# Reading an antibody interface on ribosomal protein bS6

The target was the bacterial small ribosomal subunit protein bS6: MLLARTRGKFHRKEDTSMRTYELTIIVGPNVDEDGVNQVVENLTNFVQANNGEVASTDMWGRRTLAYPINKHREGTYVLFNLNLDPGVLVELERNLKLSERIIRYLLLVKEDS

The starting binder was an antibody Fv: VH: QVQLQESGPGLVKPSETLSLTCTVSGFSNDNLDVHWVRQAPGKGLEWLGVINLEGTAGYNTPFTSRLTISVDTSKNQFSLKLSSVTAADTAVYYCARSEMLHIDHWGQGTLVTVSS VL: EIVLTQSPDFQSVTPKEKVTITCRASQSVLRFLHWYQQKPDQSPKLLIKHATTLEGGIPSRFSGSGSGTDFTLTINSLEAEDAATYYCQQFYNSPPTFGQGTKLEIK

Folding the sequences together gives this model.
């Protein structure tokens, strides 16, 4: 962890330097567009502060869910592609779990093809 | 690694209740959703419903009056009850898992035949 | 309810050839379109999620493309073991629905 920050960025040939992740979040239905934008900004700032990159952010908008999630029938989907040091994932997930506005998230590592 | 196993009687008489159990193991997070999907012989896949670990269920519209999906979290068991069955309910019944709205693991399936 | 229509219903194929299966949705499902493989007497198996993302452990000869209403599954050098029925599925809106299936057989 400390070595990654004190040496700057590593080459992408090492598993401990950077990996690509897909993060999908569902933001609760009572959060308006400005609130969703704040969630996205907070996540982007976290990733950048940890020497990562948000390669893309897809705002899929507010929609009816395919089935109820924790009694909510609506939510706003946001998809992120992240380049991030695997060592940061514990803190990323802690932040996601503590967020009152995020009702579900799924973080997946993307395999190189 | 997630494993799902369906169990229940293979033969049910018309007008009775079809009852199945799905036992799930190997999951490691709270996003476990269990779906029920069926497949009539030689036919395609039909989604029946879904339930989460908190017991919140969603059903496909044609089944809302006949179908109950439930969970016993102490046993990691998910149950399906389909009442008033007819020959049209003969199918292989699958339980399946999702974490974020796409099914990624399926049980082996169990054939249920509705016959006099 | 969102209807998914696959094409073709059936195709007889030769090993090493490129195979293309299409799925058309009656309304936009964005990227919430998934592909499953079902071999005879087996349960379905996830191949592609969110239109384009290959599931772990699936051979790279499989790929998916499309968004909105028009989607394609491609097998880029067919193997004999790929003989199966392929289903698309949307999880954009309730109820989740499946295409009618595309059966591939080896010549």
């Amino acid at each position: 962890m400390l070595l990654a920050r004190t040496r700057g960025k590593f080459h992408r040939k090492e598993d401990t330097s950077m990996r690509t992740y897909e993060l999908t979040i569902i933001v609760g239905p009572n959060v308006d567009e400005d609130g969703v934008n704040q969630v996205v900004e907070n996540l982007t700032n976290f990733v950048q502060a940890n020497n990562g990159e948000v390669a893309s952010t897809d705002m899929w908008g507010r929609r009816t869910l395919a089935y109820p999630i924790n009694k909510h029938r609506e939510g706003t989907y946001v998809l992120f592609n992240l380049n991030l040091d695997p060592g940061v994932l514990v803190e990323l997930e802690r932040n996601l779990k503590l967020s009152e506005r995020i009702i579900r998230y799924l973080l997946l590592v993307k395999e190189d093809s | 690694q997630v494993q799902l196993q369906e169990s229940g009687p293979g033969l049910v008489k018309p007008s009775e209740t079809l009852s199945l159990t799905c036992t799930v193991s190997g999951f490691s997070n709270d996003n476990l959703d269990v779906h029920w999907v069926r497949q009539a012989p030689g036919k395609g896949l039909e989604w029946l419903g879904v339930i989460n670990l908190e017991g919140t269920a969603g059903y496909n519209t044609p089944f809302t009056s006949r179908l109950t999906i439930s969970v016993d979290t102490s046993k990691n068991q998910f149950s399906l009850k389909l009442s008033s069955v007819t020959a049209a309910d003969t199918a292989v019944y699958y339980c399946a898992r999702s974490e974020m709205l796409h099914i990624d693991h399926w049980g082996q399936g169990t054939l249920v035949t509705v016959s006099s | 309810e969102i209807v998914l229509t696959q094409s073709p219903d059936f195709q007889s194929v030769t090993p090493k050839e490129k195979v293309t299966i299409t799925c058309r949705a009656s309304q936009s499902v964005l990227r919430f379109l998934h592909w499953y493989q079902q071999k005879p007497d087996q349960s379905p198996k996830l191949l592609i999620k969110h239109a384009t993302t290959l599931e772990g452990g699936i051979p790279s000869r499989f790929s998916g493309s499309g968004s909105g209403t028009d989607f394609t599954l491609t097998i880029n050098s067919l193997e004999a073991e790929d003989a199966a029925t392929y289903y698309c599925q949307q999880f954009y809106n309730s109820p989740p629905t499946f295409g009618q299936g595309t059966k591939l057989e080896i010549k």

The site combined a sheet surface, including Ile26, Trp60, Arg63, Tyr77, Arg104 and Leu106, with the loop from Leu65 to Pro68. Target residues appear without a prefix, while H: and L: mark the binder's heavy and light chains, each numbered sequentially.

All structures and outcomes were predicted by computation, with no experimental measurement. Each round edited the reference, meaning the best design so far, and was compared with it. Edits were carried forward only where stated.

## The CDR3 loops and their neighbours

Round 1 made H:M100W and H:H102M in CDR-H3. H:Met100 had rested against Thr24, Ile26, Arg104 and Leu106, while H:His102 had no consistent partner. The variant ranked worse. No reliable pose emerged, so a poor fit of rigid tryptophan in place of flexible methionine was only a possibility.

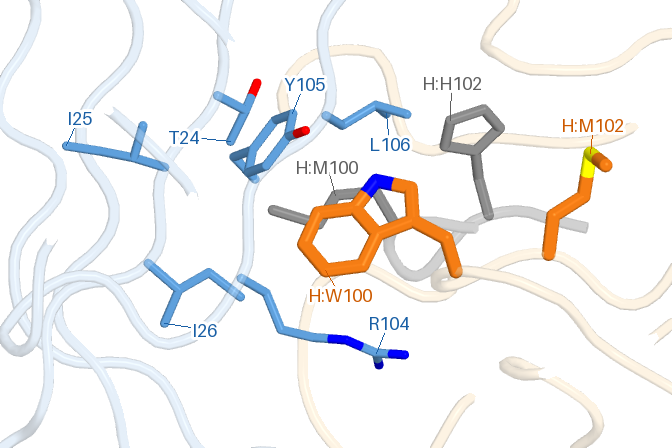
H:M100W and H:H102M near Thr24, Ile26, Arg104 and Leu106, with old side chains gray, new ones orange and target residues blue. The close-ups each come from a single predicted structure, whose polar contacts are dashed; the text counts only contacts that most of the models share.

Round 2 paired H:S98R with L:Y92P in CDR-L3. H:Ser98 had made no stable contact; L:Tyr92 had leaned on Arg63 and hydrogen-bonded to it through its own backbone. The ranking was about the same. In a shifted pose, H:Arg98 met Tyr67 but approached the like-charged Arg104, while L:Pro92 touched Tyr67 and Tyr77 and bonded backbone to backbone with Ala66. These gains may have offset lost CDR-H1 bonds to Tyr67, Arg104 and Tyr105.

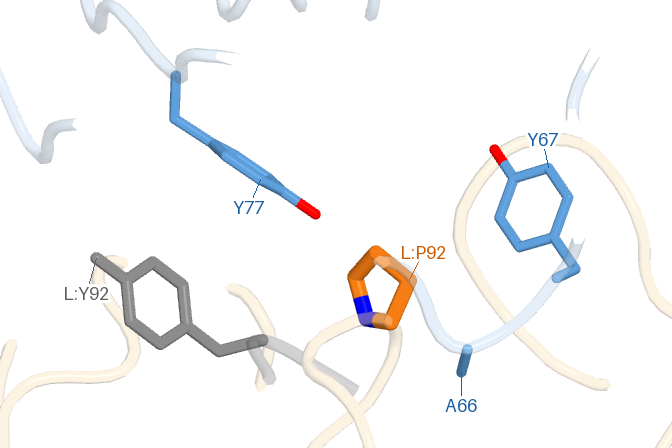
L:Y92P near Ala66, Tyr67 and Tyr77, with the old binder laid onto the new pose.

Round 3 combined H:S98F, at the same unengaged serine, with H:L101M, whose leucine had contacted Tyr77. This pair ranked worse. Without a dependable pose, contacts could not explain the decline.

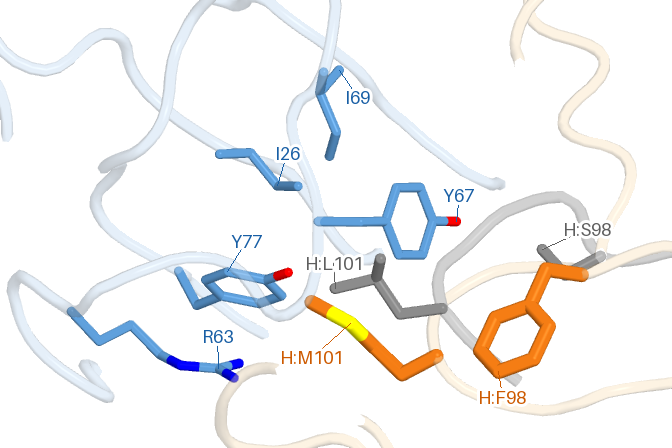
H:L101M and H:S98F laid onto the earlier pose, near Ile26, Arg63, Tyr67 and Tyr77.

Round 4 introduced L:R31T in CDR-L1 and L:F91D in CDR-L3. L:Arg31 had formed a salt bridge with Asp58 and lain against Trp60; L:Phe91 had touched Ala66, its backbone bonding to Arg63. The design ranked far better and became the reference.

L:Thr31 only grazed Trp60, and L:Asp91 kept the backbone bond. Framework residue H:Trp47 now reached Ala66, L:Leu30 met Gly61, and L:Tyr92 bonded backbone to backbone with Thr64, although H:Glu99 loosened from Leu106. Smaller side chains perhaps let the light chain settle along this strand, with an acid suiting its arginines, but neither edit was tested alone.

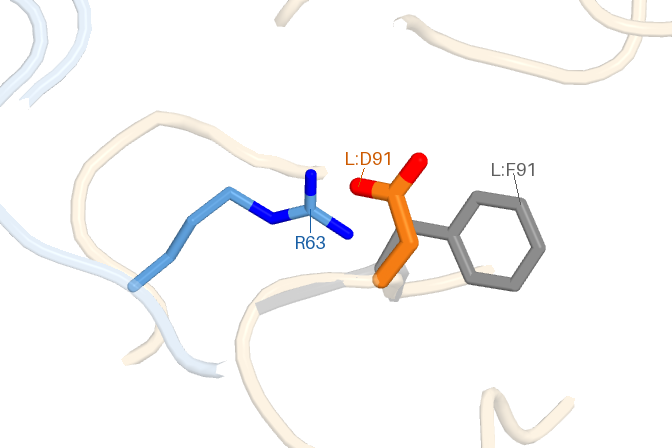
L:F91D beside Arg63, with the old binder laid onto the new pose.

## From Trp60 to the Tyr67 loop and Leu106

Round 5 tried L:L30W and L:H50Q, in CDR-L1 and CDR-L2, where the old residues had contacted Gly61 and Trp60 respectively. It ranked worse. L:Gln50 held Trp60, but L:Trp30 merely brushed Met59 and Trp60. New bonds to Arg62 and Arg63 apparently did not compensate as L:Phe32 left Tyr77 and L:Tyr92 lost a bond to Thr64.

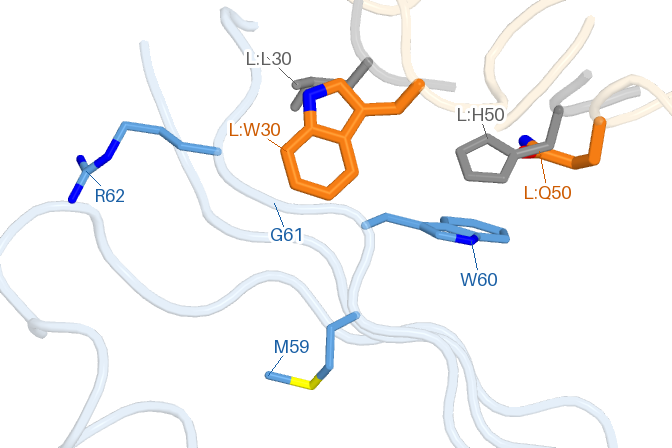
L:L30W and L:H50Q beside Met59, Trp60, Gly61 and Arg62.

Round 6 joined H:G58P in CDR-H2 with L:N93F in CDR-L3. The glycine had skimmed Ala66 and Tyr67, and the asparagine had hydrogen-bonded to Thr64. The result ranked far worse. H:Pro58 met Pro68, L:Phe93 scarcely reached Ala66, and the pose moved, gaining bonds to Tyr67 and Arg104 but pulling H:Trp47 off Ala66 and H:Asn31 off Leu106. Proline's rigidity or phenylalanine's bulk could have been responsible.

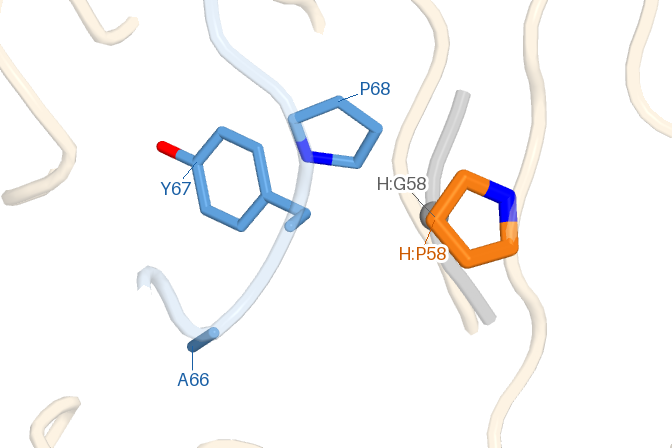
H:G58P beside Ala66, Tyr67 and Pro68.

Round 7 made H:E99L in CDR-H3 and L:N93V. H:Glu99 had lightly touched Leu106 and Leu108, while L:Asn93 had its bond to Thr64. Ranking better, this variant became the reference. H:Leu99 settled against Leu106, whereas L:Val93 only grazed Thr64 and L:Leu30 eased off Gly61. Replacing a charge beside nonpolar leucines plausibly helped, though the pairing left the credit uncertain.

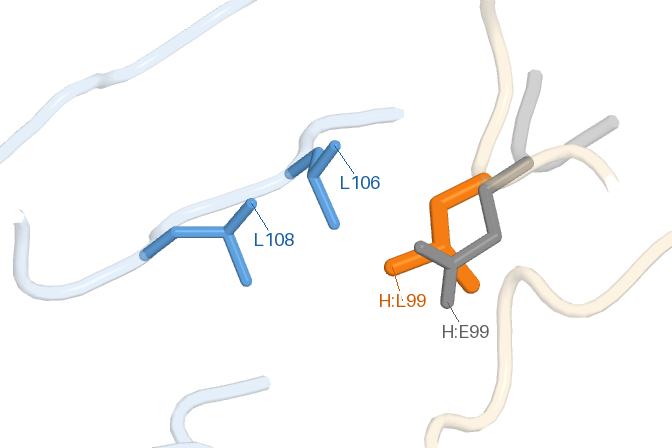
H:E99L beside Leu106 and Leu108.

Round 8 tested H:N52Y in CDR-H2 with L:L30I. H:Asn52 had rested on Tyr67, and L:Leu30 had loosely bordered Trp60, Gly61 and Arg62. The edits ranked worse. L:Ile30 stayed peripheral, while H:Tyr52 reached Ile69 and Arg73 in an altered pose. H:Asp33 traded Tyr67 for a salt bridge with Arg73, and H:Thr56 also left Tyr67, possibly a poor exchange.

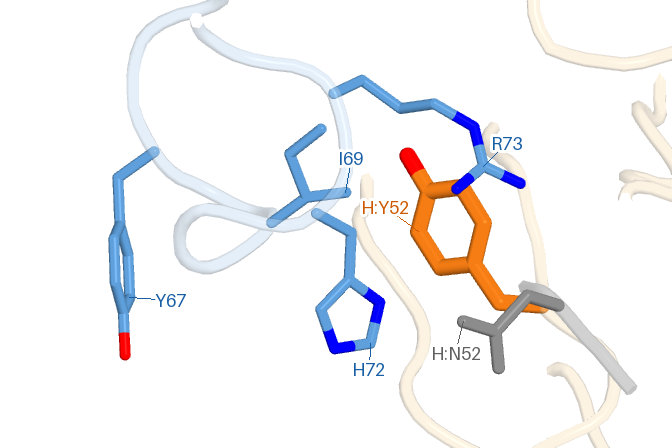
H:N52Y among Tyr67, Ile69, His72 and Arg73.

Round 9 changed the same asparagine with H:N52D and added L:F32W in CDR-L1, where phenylalanine had contacted Trp60, Arg63 and Tyr77. The ranking hardly moved. L:Trp32 kept those partners, suggesting that another aromatic ring could serve, and H:Asp52 brushed Ile69. The pose again shifted from Tyr67 toward Arg73, so that exchange alone could not explain round 8.

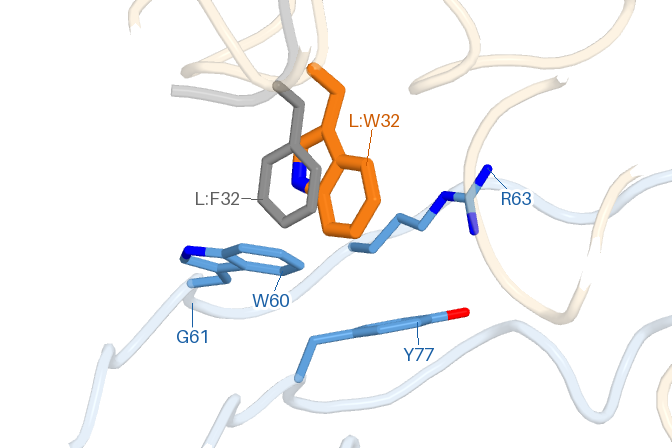
L:F32W among Trp60, Gly61, Arg63 and Tyr77.

## The CDR1 loops on the sheet

Round 10 placed H:N29D and H:N31D in CDR-H1. H:Asn29 had just reached Leu106; H:Asn31 had lain against Arg104 and Leu106 and hydrogen-bonded to the Tyr105 backbone. This design ranked far worse. H:Asp29 grazed Thr6 and Leu108, and H:Asp31 made only a salt bridge with Arg104. That charge pair probably could not replace the amide's packing and backbone bond.

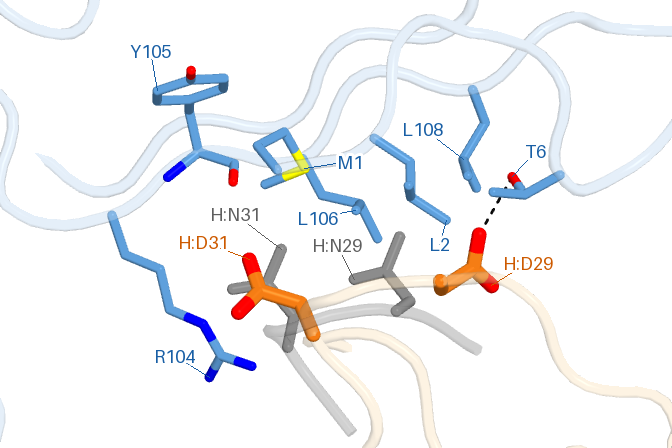
H:N31D and H:N29D with Thr6, Arg104, Tyr105, Leu106 and Leu108.

Round 11 combined H:N29W, at the fringe of Leu106, with L:F32L, at the ring spanning Trp60, Arg63 and Tyr77. Together they ranked far worse. H:Trp29 found no lasting partner, and L:Leu32 missed Tyr77. Although H:Met100 gained Ile25, H:Asn31 left Arg104, H:Leu99 left Leu106, and L:Tyr92 lost its backbone pairing with Thr64, suggesting a poorer fit across both chains.

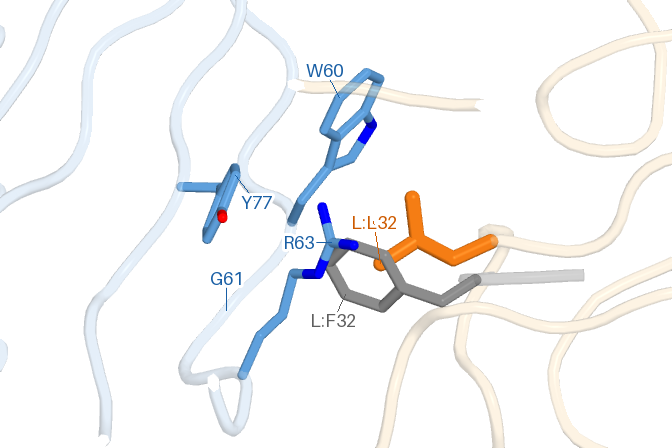
L:F32L among Trp60, Gly61, Arg63 and Tyr77.

Round 12 made H:N31E alone, replacing the asparagine that engaged Arg104, Leu106 and the Tyr105 backbone. It ranked worse. Glutamate preserved the packing and added a salt bridge with Arg104, but lost the backbone bond. A carboxylate cannot donate a hydrogen bond as an amide can, which likely mattered more here than complementary charge.

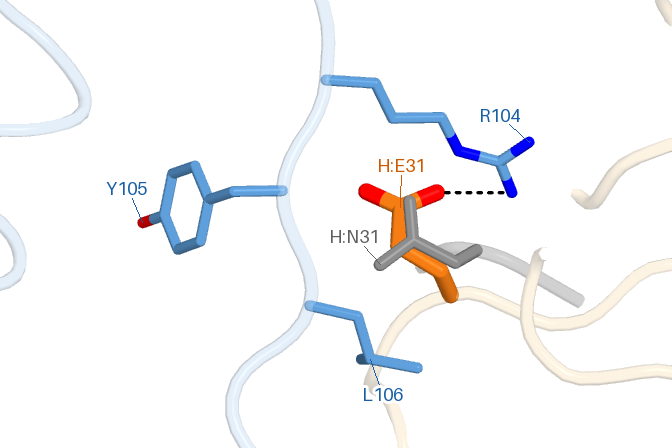
H:N31E beside Arg104, Tyr105 and Leu106.

## The light chain along Arg63 and Thr64

Round 13 brought L:F32M and L:Y92D. L:Phe32 had spanned Trp60, Arg63 and Tyr77, while L:Tyr92 had covered Arg63 and paired with the Thr64 backbone. The variant ranked worse. L:Met32 missed Tyr77, L:Asp92 retained only the backbone bond, and H:Asn31 slipped from Arg104. Flat rings may have offered a packing surface that these replacements lacked.

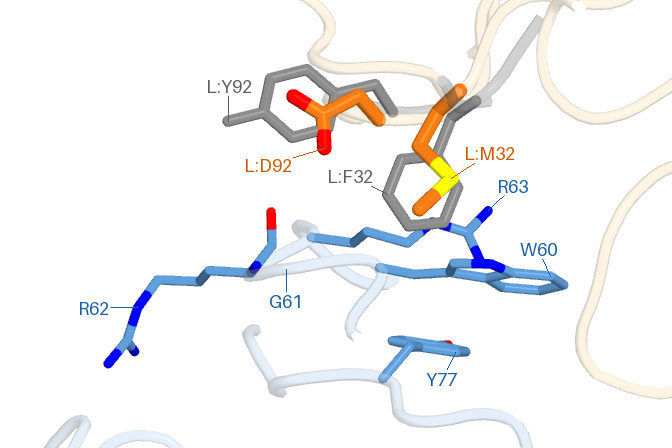
L:F32M and L:Y92D near Trp60, Arg62, Arg63 and Tyr77.

Round 14 tested L:V93S, at a valine in faint contact with Thr64. The serine version ranked better and became the reference. Its contact was equally faint, so the contacts gave no explanation. A small polar residue may simply have suited this part of the loop.

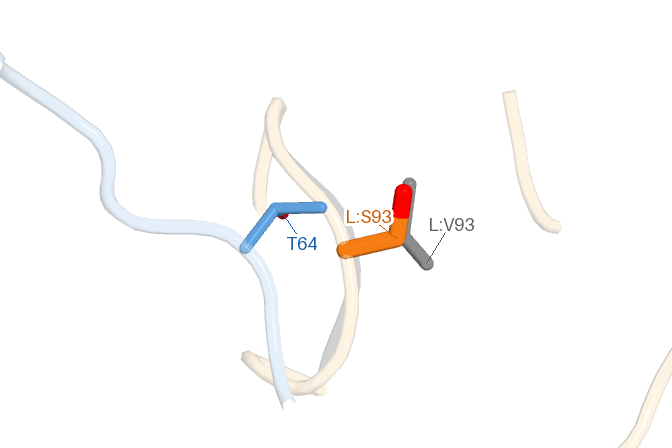
L:V93S beside Thr64.

Round 15 edited the flanking residues with L:Y92W and L:S94F. Both had used their backbones to hydrogen-bond with Thr64, and the tyrosine had also lain on Arg63. The pair ranked far worse. L:Trp92 contacted Arg62 and Arg63, and L:Phe94 met Ala66, but the Thr64 bonds vanished and L:Phe32 left Tyr77. Added bulk likely disturbed the backbone alignment, despite new bonds elsewhere to Arg63 and Arg104.

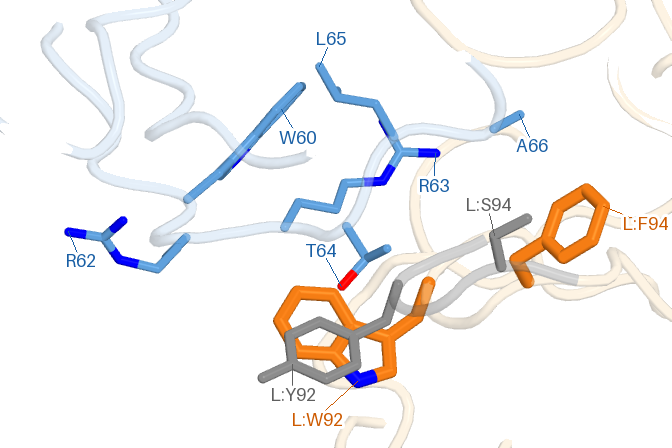
L:Y92W and L:S94F along Arg62, Arg63, Thr64 and Ala66.

## CDR-H1 beside Tyr67

Round 16 made H:D33F, where aspartate had both touched and hydrogen-bonded to Tyr67. This single edit ranked far worse. Phenylalanine still touched Tyr67 but could not bond to it, and H:Asn52 and H:Thr56 lost that ring, despite gains elsewhere at Ala66 and Arg104. Since rounds 2 and 9 had lost the same bond without a decline, the large nonpolar side chain probably contributed too.

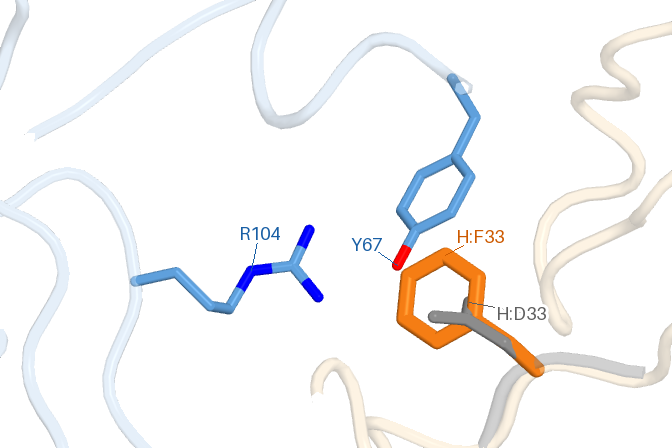
H:D33F near Tyr67 and Arg104.

Round 17 paired H:N31Y with H:D33V. The asparagine had contacted Leu106 and bonded to the Tyr105 backbone, while the aspartate had held Tyr67. The design ranked far worse. H:Tyr31 lay against Arg104 and H:Val33 against Tyr67, both without hydrogen bonds, and H:Thr56 left Tyr67. Packing and a new salt bridge from L:Lys49 to Glu22 seemingly could not cover the losses.

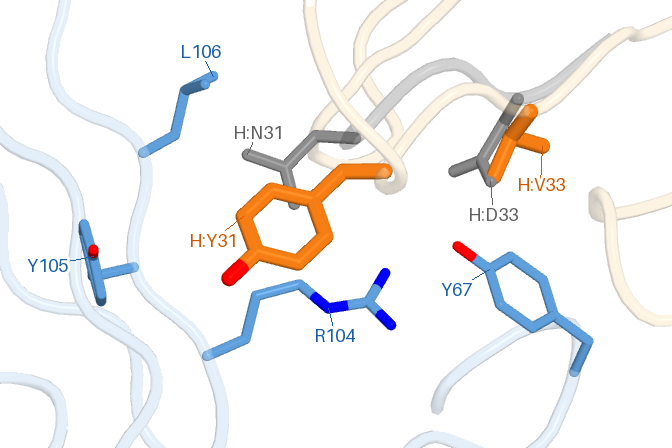
H:N31Y and H:D33V near Tyr67, Arg104, Tyr105 and Leu106.

## The whole interface

The best design came from round 14 and carried H:E99L, L:R31T, L:F91D and L:N93S, the last by way of valine. It ranked far better than the start, and its interface was predicted with confidence.

Its sequence was: VH: QVQLQESGPGLVKPSETLSLTCTVSGFSNDNLDVHWVRQAPGKGLEWLGVINLEGTAGYNTPFTSRLTISVDTSKNQFSLKLSSVTAADTAVYYCARSLMLHIDHWGQGTLVTVSS VL: EIVLTQSPDFQSVTPKEKVTITCRASQSVLTFLHWYQQKPDQSPKLLIKHATTLEGGIPSRFSGSGSGTDFTLTINSLEAEDAATYYCQQDYSSPPTFGQGTKLEIK

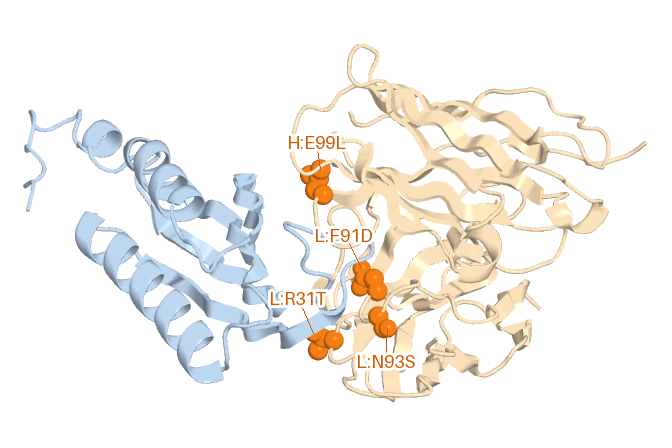
The final complex, with the target pale blue, the binder pale orange and side chains differing from the start as orange spheres.

On the sheet, the predictions favored nonpolar side chains: H:Leu99 on Leu106, H:Met100 across the patch around Ile26, and H:Leu101 on Trp60 and Tyr77. They also favored an aromatic ring at L:32 spanning Trp60, Arg63 and Tyr77.

Around this core, they favored well-placed hydrogen bonds, from an amide at H:31 to the Tyr105 backbone, from aspartate at H:33 to Tyr67, and from the CDR-L3 backbone to Arg63 and Thr64. CDR-H2 cradled Tyr67, H:Trp47 covered Ala66, and L:Tyr92 lay on Arg63. Compact polar residues were preferred at L:93 and, as a pair, at L:31 and L:91.

The predictions argued against acids at H:31, even with a salt bridge available, and against nonpolar replacements at H:33. On the less direct evidence of paired edits, they also disfavored removing the ring at L:32 or adding aromatic bulk at H:100 or from L:92 to L:94.